# Fitting a minibinder to a surface of leucines and charges

A hydrophobic patch bordered by charges poses an awkward chemical problem. A binder has to cover the oily part without stranding the polar groups beside it, which must give up water as the proteins meet. The site here, on a heme-binding protein from Actinomycetota, was of this kind: helices rich in leucine and phenylalanine, mixed with basic residues and flanked by aspartate-bearing loops.

All structures and binding outcomes described here came from computational prediction, not measurement.

Target sequence: MENVVRVQHHVTYEAAAESLAAGIAKARELGVRAGIVVVDSFGEIVAAAKLDGANPKAWRGGLGKALFASGLGVPTEDFIEKRLKSDDVLYRALSSNPDTFIVPGGFPLRYDGKPVGGVGVSGGHYTDDSKVAKAVADRYAELVAEAGGG

Starting minibinder: MSFKEFLKKVSETGDPYLNNNPELFHKVRDAVLSKAPDIEVLEMILMKGKDGNNPDVLVLARDADGRKRFRFFRIYDEDGELKIKEIDLFQ

Here is the predicted structure of the unmutated complex.
Amino acid sequence: MENVVRVQHHVTYEAAAESLAAGIAKARELGVRAGIVVVDSFGEIVAAAKLDGANPKAWRGGLGKALFASGLGVPTEDFIEKRLKSDDVLYRALSSNPDTFIVPGGFPLRYDGKPVGGVGVSGGHYTDDSKVAKAVADRYAELVAEAGGG
Amino acid sequence: MSFKEFLKKVSETGDPYLNNNPELFHKVRDAVLSKAPDIEVLEMILMKGKDGNNPDVLVLARDADGRKRFRFFRIYDEDGELKIKEIDLFQ
Repeated sequence: MENVVRVQHHVTYEAAAESLAAGIAKARELGVRAGIVVVDSFGEIVAAAKLDGANPKAWRGGLGKALFASGLGVPTEDFIEKRLKSDDVLYRALSSNPDTFIVPGGFPLRYDGKPVGGVGVSGGHYTDDSKVAKAVADRYAELVAEAGGG
Repeated sequence: MSFKEFLKKVSETGDPYLNNNPELFHKVRDAVLSKAPDIEVLEMILMKGKDGNNPDVLVLARDADGRKRFRFFRIYDEDGELKIKEIDLFQ
């Protein structure tokens, strides 16, 4: 008999919340007033924070980057740097695509080599946003390693 | 369609969206679905291959749970036949 169900993994609230806290700490260290959004594999928000003084629209930027990074499966800055900067036609084509968000500050959250969610950060300079998003993803990777996963 | 014919037709287009080239779209989509039968292919967008000779394809897919995801494939020559494999984006 073939399998009668599929299994899909998603970041848990507890892991998302702890990872988000690391991102908040990083944003405060950098002096960045950001929106930080963590989504699961469905693209549903699991945890989010908008730091006091962040642009009101940082939610939309954070969500967009989180969704794109989760669907992309790699950090948005790595995709830009390694594939888009050397491919102008692709870069232009994707810049107007409604299913993309071609800006640094998005990272996938991974378990067993597969995306189980994503994080997006908006509101600061995009290099700082990327550092904050990386702090979230790095904390999640630590939690995965502590649980014997990875 | 042979791999050589595919490359020729690709070189004749200025539009990276395979969706706008039905013959190319159907050929690549059939190959992608042979490797990933559970997805719905929404868009396929040509990318420069890292080796310069074999094009890569970014596939916007709707997976079985209804969510949009990006999948990446490399198109290559096997004895004149067009073949495809899923790749790590940075390979």

Each design added mutations to the working design, the best binder so far, and was compared with it. Mutations always refer to the binder.

## The binder's sheet and the target's Gly71 and Asp99

In the Glu43Asp + Lys68Gln + Gln91Leu design, the predicted interaction with the target was greatly weakened. No reliable bound arrangement emerged. In the starting binder, Glu43 had hydrogen-bonded to the target's Asn97, Lys68 had formed a salt bridge with the target's Asp99, and Gln91 had no steady partner. Shortening one side chain and neutralizing another may have disturbed this polar corner, though the mutations could not be judged separately.

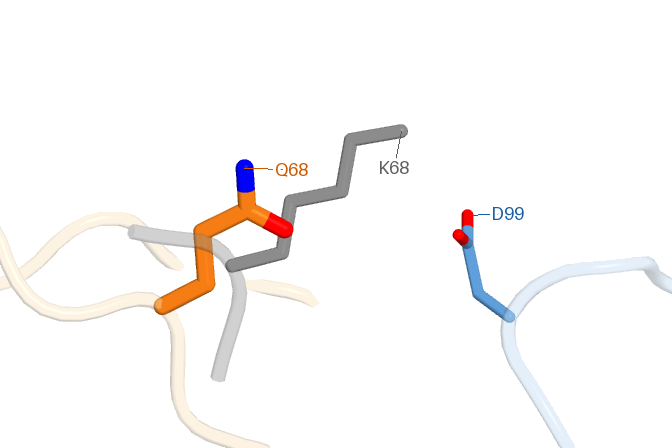
Lys68Gln beside the target's Asp99, with the old side chain in gray, the new one in orange and target residues in blue. Throughout, dashed lines are the polar contacts of just the one model drawn; the text follows the consensus of the predictions, so the two can differ.

With Ala64Asn + Arg67Tyr + Phe70Trp, predicted affinity fell below that of the working design. Asn64 gained a hydrogen bond to the target's Arg6, while Tyr67 still lay against the target's Phe42 but lost arginine's bond to its backbone. Trp70 kept phenylalanine's contacts with the target's Phe68, Gly71, Leu72 and Thr100 and also reached Asp99. The lost bond or the bulkier ring may have outweighed the gains.

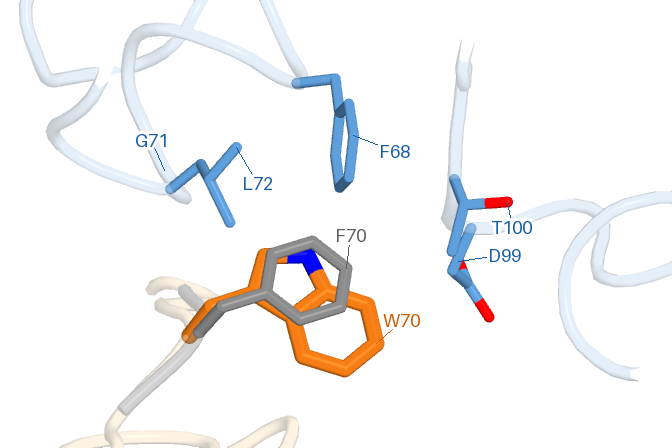
Phe70Trp among the target's Phe68, Gly71, Leu72, Asp99 and Thr100.

Ala36Leu + Phe70Leu + Leu89Lys seemed, in the model, to diminish affinity sharply. The complex could not be placed with confidence. The binder's Ala36 had no lasting contact, but Phe70 lost its ring, and a charge replaced Leu89, which had rested on the target's Val74, Phe79 and Arg83. Lysine would plausibly be unwelcome among nonpolar groups and another positive charge.

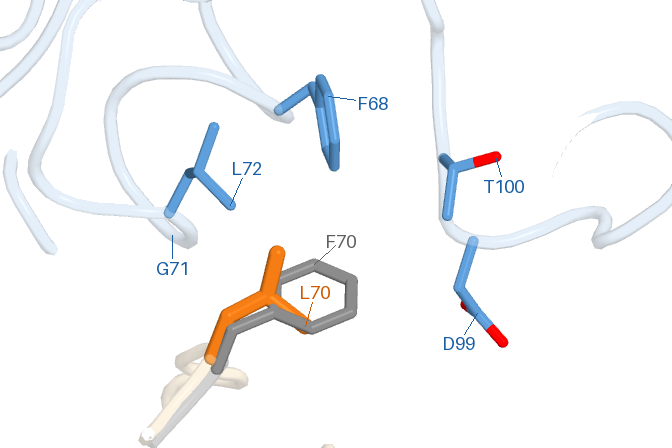
Phe70Leu laid onto the earlier design's pose, with the target's Phe68, Gly71, Leu72, Asp99 and Thr100.

## The target's helical face and its aspartate loops

Modelling Met47Gly + Lys48Glu + Leu89Phe suggested better binding, and this became the working design. Phe89 settled against the target's Leu72 and Phe79, a natural setting for an aromatic ring. Gly47 gave up most of methionine's contact with the target's Leu90, which the binder's Ile45 now covered.

Glu48 sat near the target's Asp87 despite their like charges. Its backbone still bonded to Asp87, now joined by that of the binder's Gly49, and it gained a bond to the target's Asp88 backbone and contact with Val89. The loop seemed to have found a new fit, though no mutation could take sole credit. The binder's Lys68 also lost its salt bridge, so that pairing was apparently dispensable.

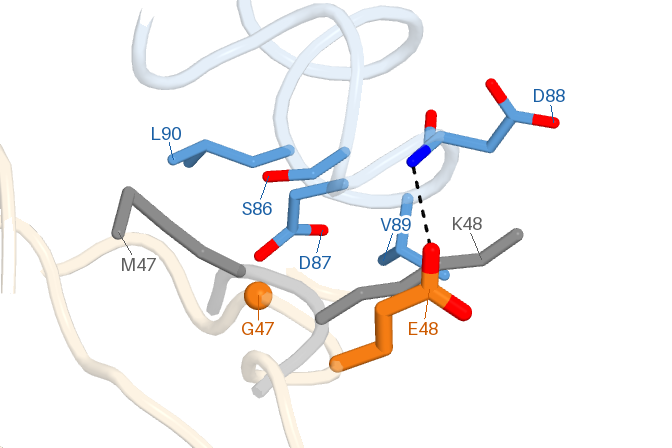
Lys48Glu and Met47Gly by the target's Ser86, Asp87, Asp88, Val89 and Leu90, with the old binder laid onto the new pose.

For Leu58Met + Lys68Trp, my reading of the prediction was that binding weakened greatly. Met58 kept leucine's contacts with the target's Leu90 and Leu94 and extended to Phe68 and Phe79. Trp68 retained a backbone-to-backbone bond with the target's Ser41 and added packing on Phe42. The binder's Gly49 lost its bond to the target's Asp87, but the contacts did little to explain so large a drop.

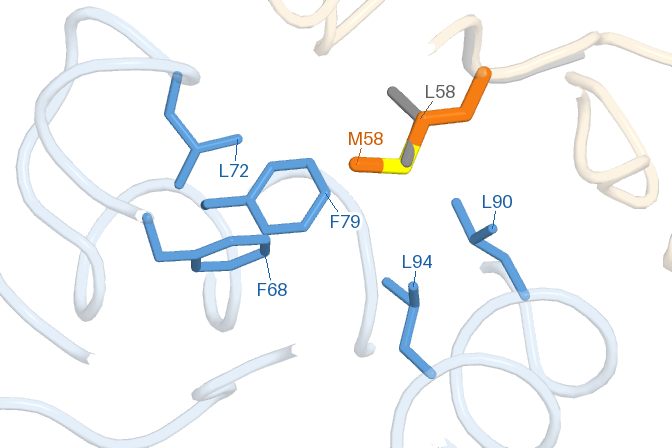
Leu58Met with the target's Phe68, Leu72, Phe79, Leu90 and Leu94.

For Gly47Met + Phe70Leu, the model expected binding to fall steeply. It found no convincing way to dock the binder. Restoring methionine where glycine had only grazed the target may have crowded the rearranged loop. Alternatively, leucine may have covered the target's surface around Gly71 less well than a flat ring, since both designs carrying Phe70Leu had lost a dependable pose.

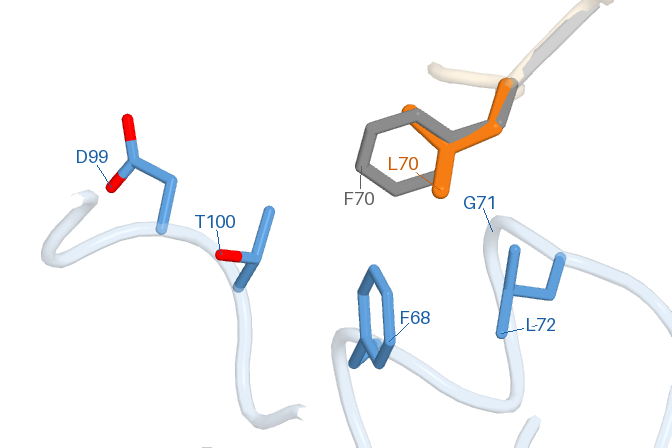
Phe70Leu overlaid on the earlier design's pose, beside the target's Phe68, Gly71, Leu72, Asp99 and Thr100.

In the Asn20Lys + Glu43Gln design, the computed interaction was strengthened, and both mutations were carried forward. The binder's position 20 made no steady contact before or after. Glu43 had bonded to the target's Asn97 while sitting close to the like charge of Asp99, whereas Gln43 bonded to both. An amide keeps glutamate's reach, drops its charge and can donate hydrogen bonds, making this the likelier source of the gain, although it was not tested alone.

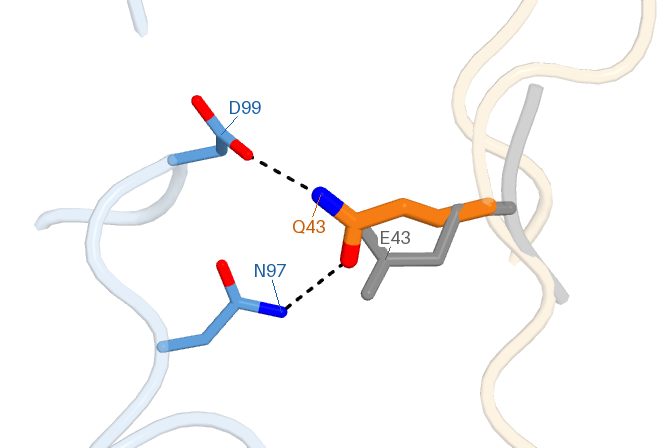
Glu43Gln beside the target's Asn97 and Asp99.

## The rim of the interface

Pro16Trp + Phe89Tyr left predicted affinity lower than the working design's. Trp16 leaned on the target's Val89, where proline had touched Ala93. Tyr89 kept the ring's packing, added the target's Val74 and bonded to its Leu72 backbone. Elsewhere, the binder's Tyr17 and Glu48 lost bonds to the target's Asn97 and Asp88, respectively, so local gains may have come at the expense of the wider fit.

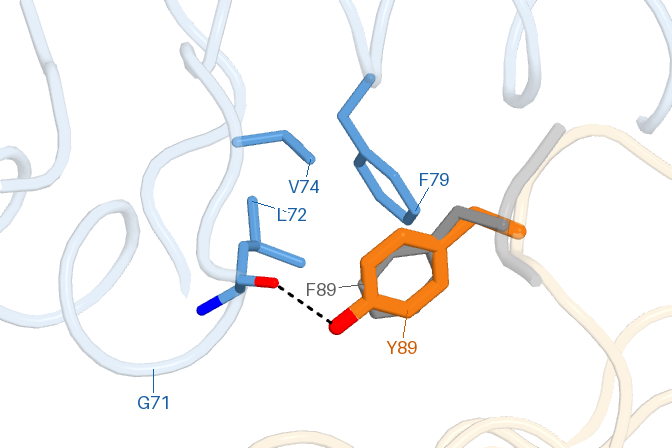
Phe89Tyr with the target's Gly71, Leu72, Val74 and Phe79.

Tyr17Asp + Ala64Leu appeared to cut modelled affinity severely. The binder's Tyr17 had packed on the target's Ala93 and hydrogen-bonded to both that residue's backbone and Asn97. The short, charged aspartate did none of this. Leu64, like the alanine before it, only brushed the target's Arg6, so losing tyrosine was the more probable cause.

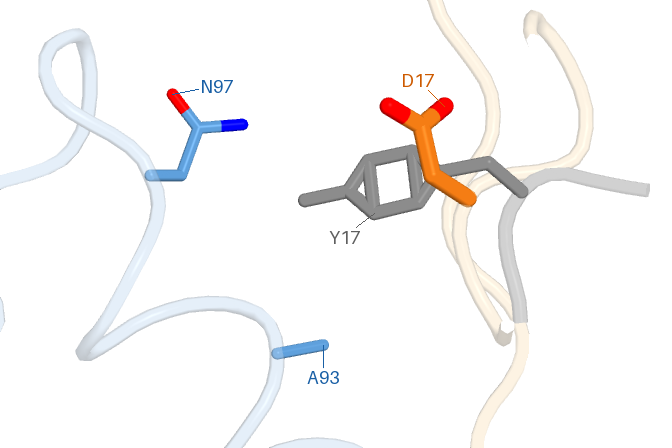
Tyr17Asp near the target's Ala93 and Asn97.

The computed result for Arg67Gln + Lys68Ile pointed to much poorer binding. In the working design, Arg67 bonded to the target's Ser41 and His9 backbone while packing on Ser41 and Phe42. Gln67 kept only the packing. Ile68 lost lysine's backbone bond to the target's Ser41, so this end of the binder's third strand seemed to have lost much of its polar anchoring.

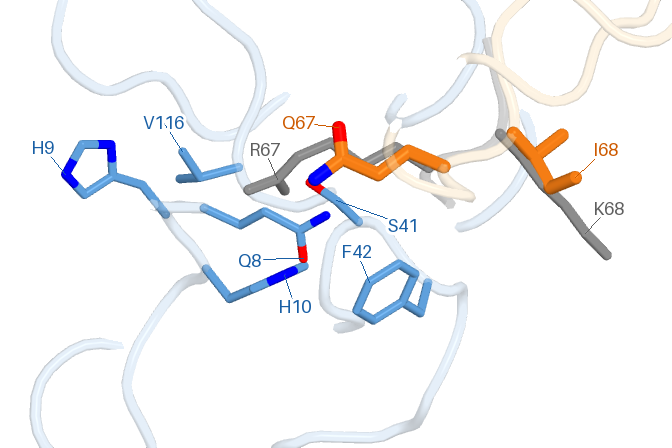
Arg67Gln and Lys68Ile by the target's Gln8, His9, His10, Ser41, Phe42 and Val116.

## The binder's strands, from the target's Leu94 to Phe42

Pro16Gly + Leu58Met, as I read the model, weakened binding. Gly16 hardly reached the target's Ala93, on which proline had rested, and probably loosened its loop. Met58 again spread beyond the target's Leu94 to Phe68, Phe79 and Leu90, while the binder's Gln43 lost both its hydrogen bonds. Wider hydrophobic contact may have cost the neighboring polar fit.

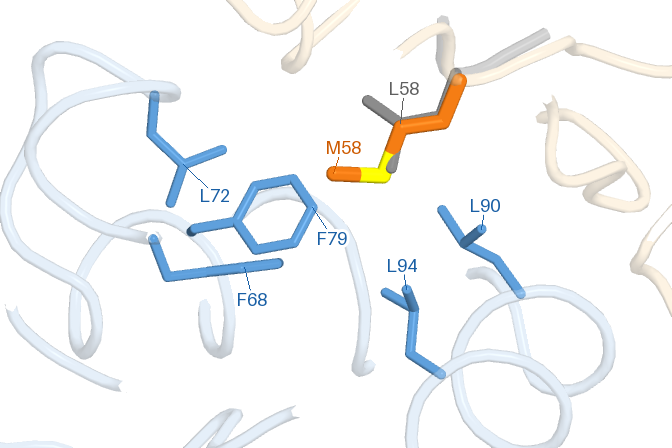
Leu58Met among the target's Phe68, Leu72, Phe79, Leu90 and Leu94.

For Ile45Phe + Arg67Gln, binding was expected to fall. The binder's Ile45 had sat on the target's Leu90 and Leu94. Phenylalanine left Leu90 and stretched across Ala93, Leu94, Asn97 and Thr100, and the binder's Tyr17 and Gln43 both lost their bonds to Asn97, as though the ring had intruded. Gln67 held the bond to the target's Ser41 but missed His9.

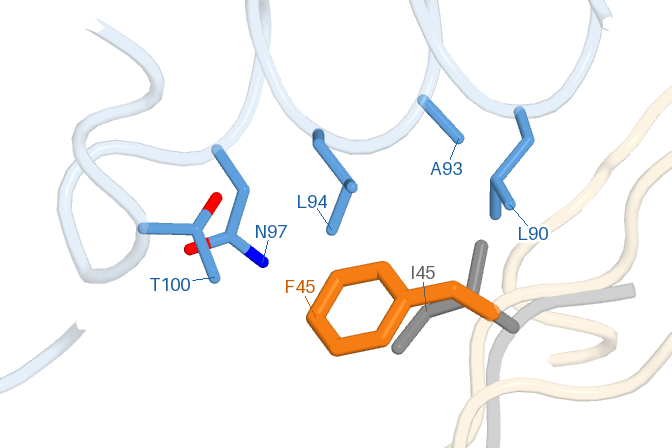
Ile45Phe with the target's Leu90, Ala93, Leu94, Asn97 and Thr100.

In the Ile45Phe + Lys68Ile design, the predicted interaction was weakened. Ile68 preserved the backbone bond to the target's Ser41, and Phe45 made the same shift toward Asn97. The binder's Tyr17 lost its bond to the target's Asn97, and Gln43 its bond to Asp99. With Arg67 left in place, this added to the suspicion that the ring disturbed its polar neighbors.

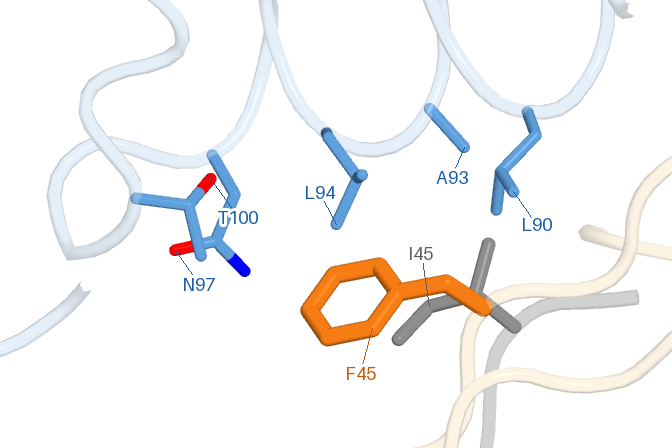
Ile45Phe against the target's Leu90, Ala93, Leu94, Asn97 and Thr100.

With Gly66Val + Lys68His + Phe90Val, predicted affinity dropped far below the working design's. No trustworthy complex was obtained. The binder's Gly66 had only skimmed the target's Phe42, but valine may have strained the backbone just before the residue that bonded to Ser41. Val90 also removed a ring that had covered the target's Val74, Asp78 and Lys82. Any of the mutations could have contributed.

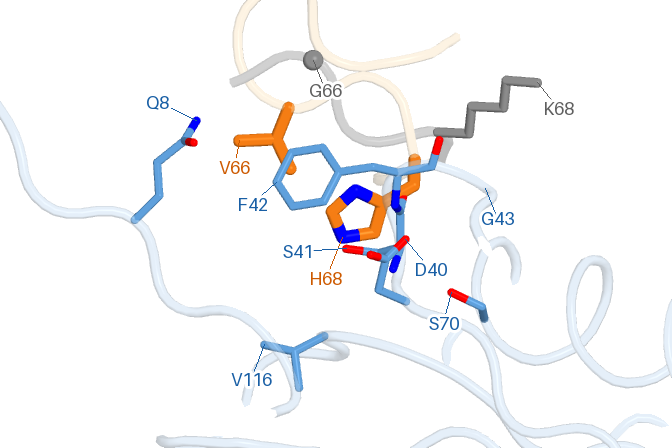
Lys68His and Gly66Val laid onto the earlier design's pose, near the target's Gln8, Asp40, Ser41, Phe42 and Gly43.

Ile45Phe + Arg67Gln + Ile84Val seemed to diminish computed affinity. The binder's position 84 had no steady target contact with either side chain. As with the first two mutations alone, Phe45 reached the target's Asn97, the binder's Tyr17 and Gln43 lost their bonds to it, and Gln67 missed the target's His9. Trimming isoleucine to valine offered no evident rescue.

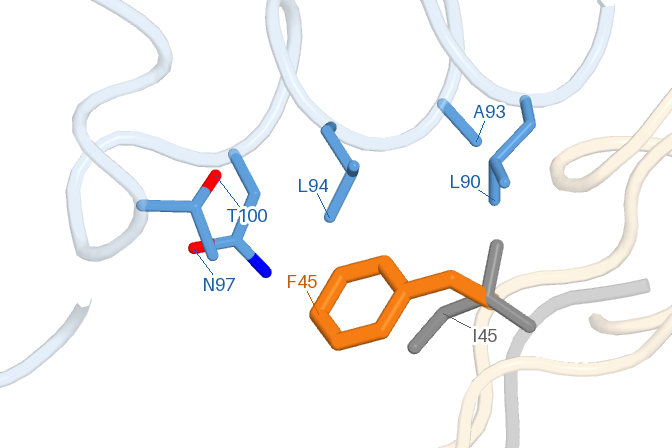
Ile45Phe beside the target's Leu90, Ala93, Leu94, Asn97 and Thr100.

Modelling Ile45Phe + Arg67Gln + Lys68Ile suggested far poorer binding. Phe45 touched only the target's Ala93 and Leu94, yet the binder's Tyr17 again lost its bond to Asn97. Gln67 added packing on the target's His10 but lacked the His9 bond, while Ile68 kept its backbone pairing with Ser41. Either of these mutations had cost less when it alone accompanied Ile45Phe, suggesting that their penalties compounded. With that pairing intact, the contacts did not fully explain why.

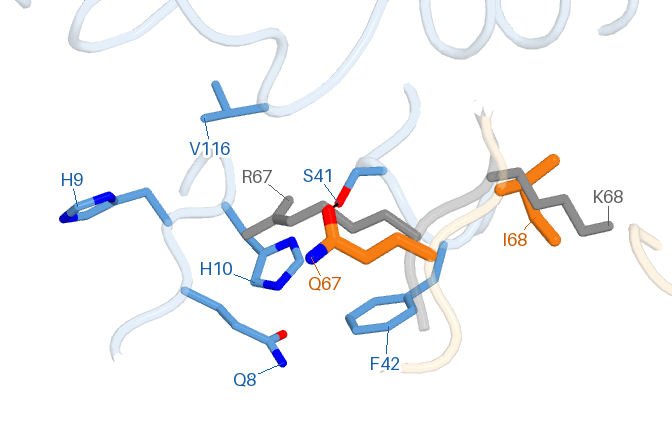
Arg67Gln and Lys68Ile with the target's Gln8, His9, His10, Ser41, Phe42 and Val116.

For Pro16Gly + Ile45Phe + Arg67Gln, I took the prediction to mean weaker binding. Gly16 lost steady contact with the target, and the binder's Tyr17 let go of both Ala93 and Asn97. Phe45 again extended to the target's Asn97, and Gln67 again missed His9. A more flexible loop beside a bulkier ring may have left the tyrosine poorly seated.

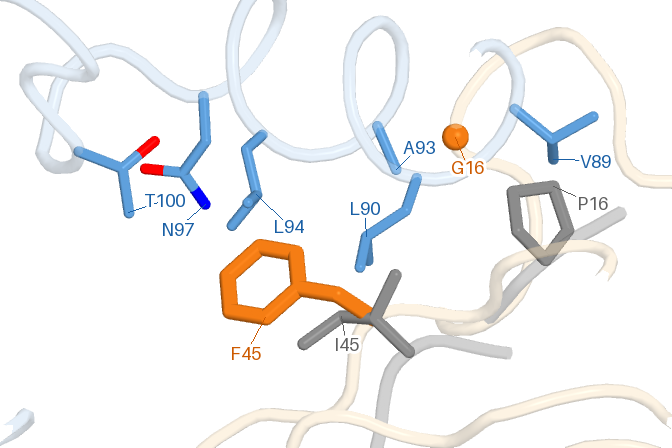
Ile45Phe and Pro16Gly by the target's Val89, Leu90, Ala93, Leu94, Asn97 and Thr100.

## What this surface asks of a binder

The best design carried Met47Gly + Lys48Glu + Leu89Phe and Asn20Lys + Glu43Gln. It had a confidently modelled interface and was predicted to bind better than the starting binder.

Final sequence: MSFKEFLKKVSETGDPYLNKNPELFHKVRDAVLSKAPDIEVLQMILGEGKDGNNPDVLVLARDADGRKRFRFFRIYDEDGELKIKEIDFFQ

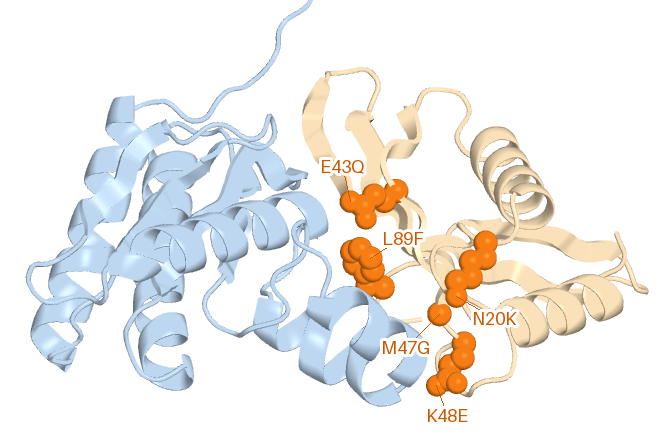
The final complex, with the target in pale blue, the binder in pale orange and side chains that differ from the start as orange spheres.

The predictions favored phenylalanines at binder positions 70, 89 and 90, covering the target from Gly71 and Leu72 to Phe79 and Lys82. Over the target's Leu90 and Leu94, they favored the moderate aliphatic side chains of Ile45 and Leu58, alongside the Gly47 and Glu48 combination at the target's Asp87 loop.

At the polar edges, they favored the binder's Pro16 and Tyr17 against the target's Ala93, neutral Gln43 bridging the target's Asn97 and Asp99, and the long, basic Arg67 and Lys68 beside the target's Ser41.

Because mutations came in groups, the cautions are inferences. The predictions argued against an acid at binder position 17 or 43, a ring at 45, methionine at 58, leucine or tryptophan at 70, lysine or tyrosine at 89, and replacing Pro16, Arg67 or Lys68. Above all, they disfavored extra packing that came with the loss of hydrogen bonds around the target's Asn97 and Asp99.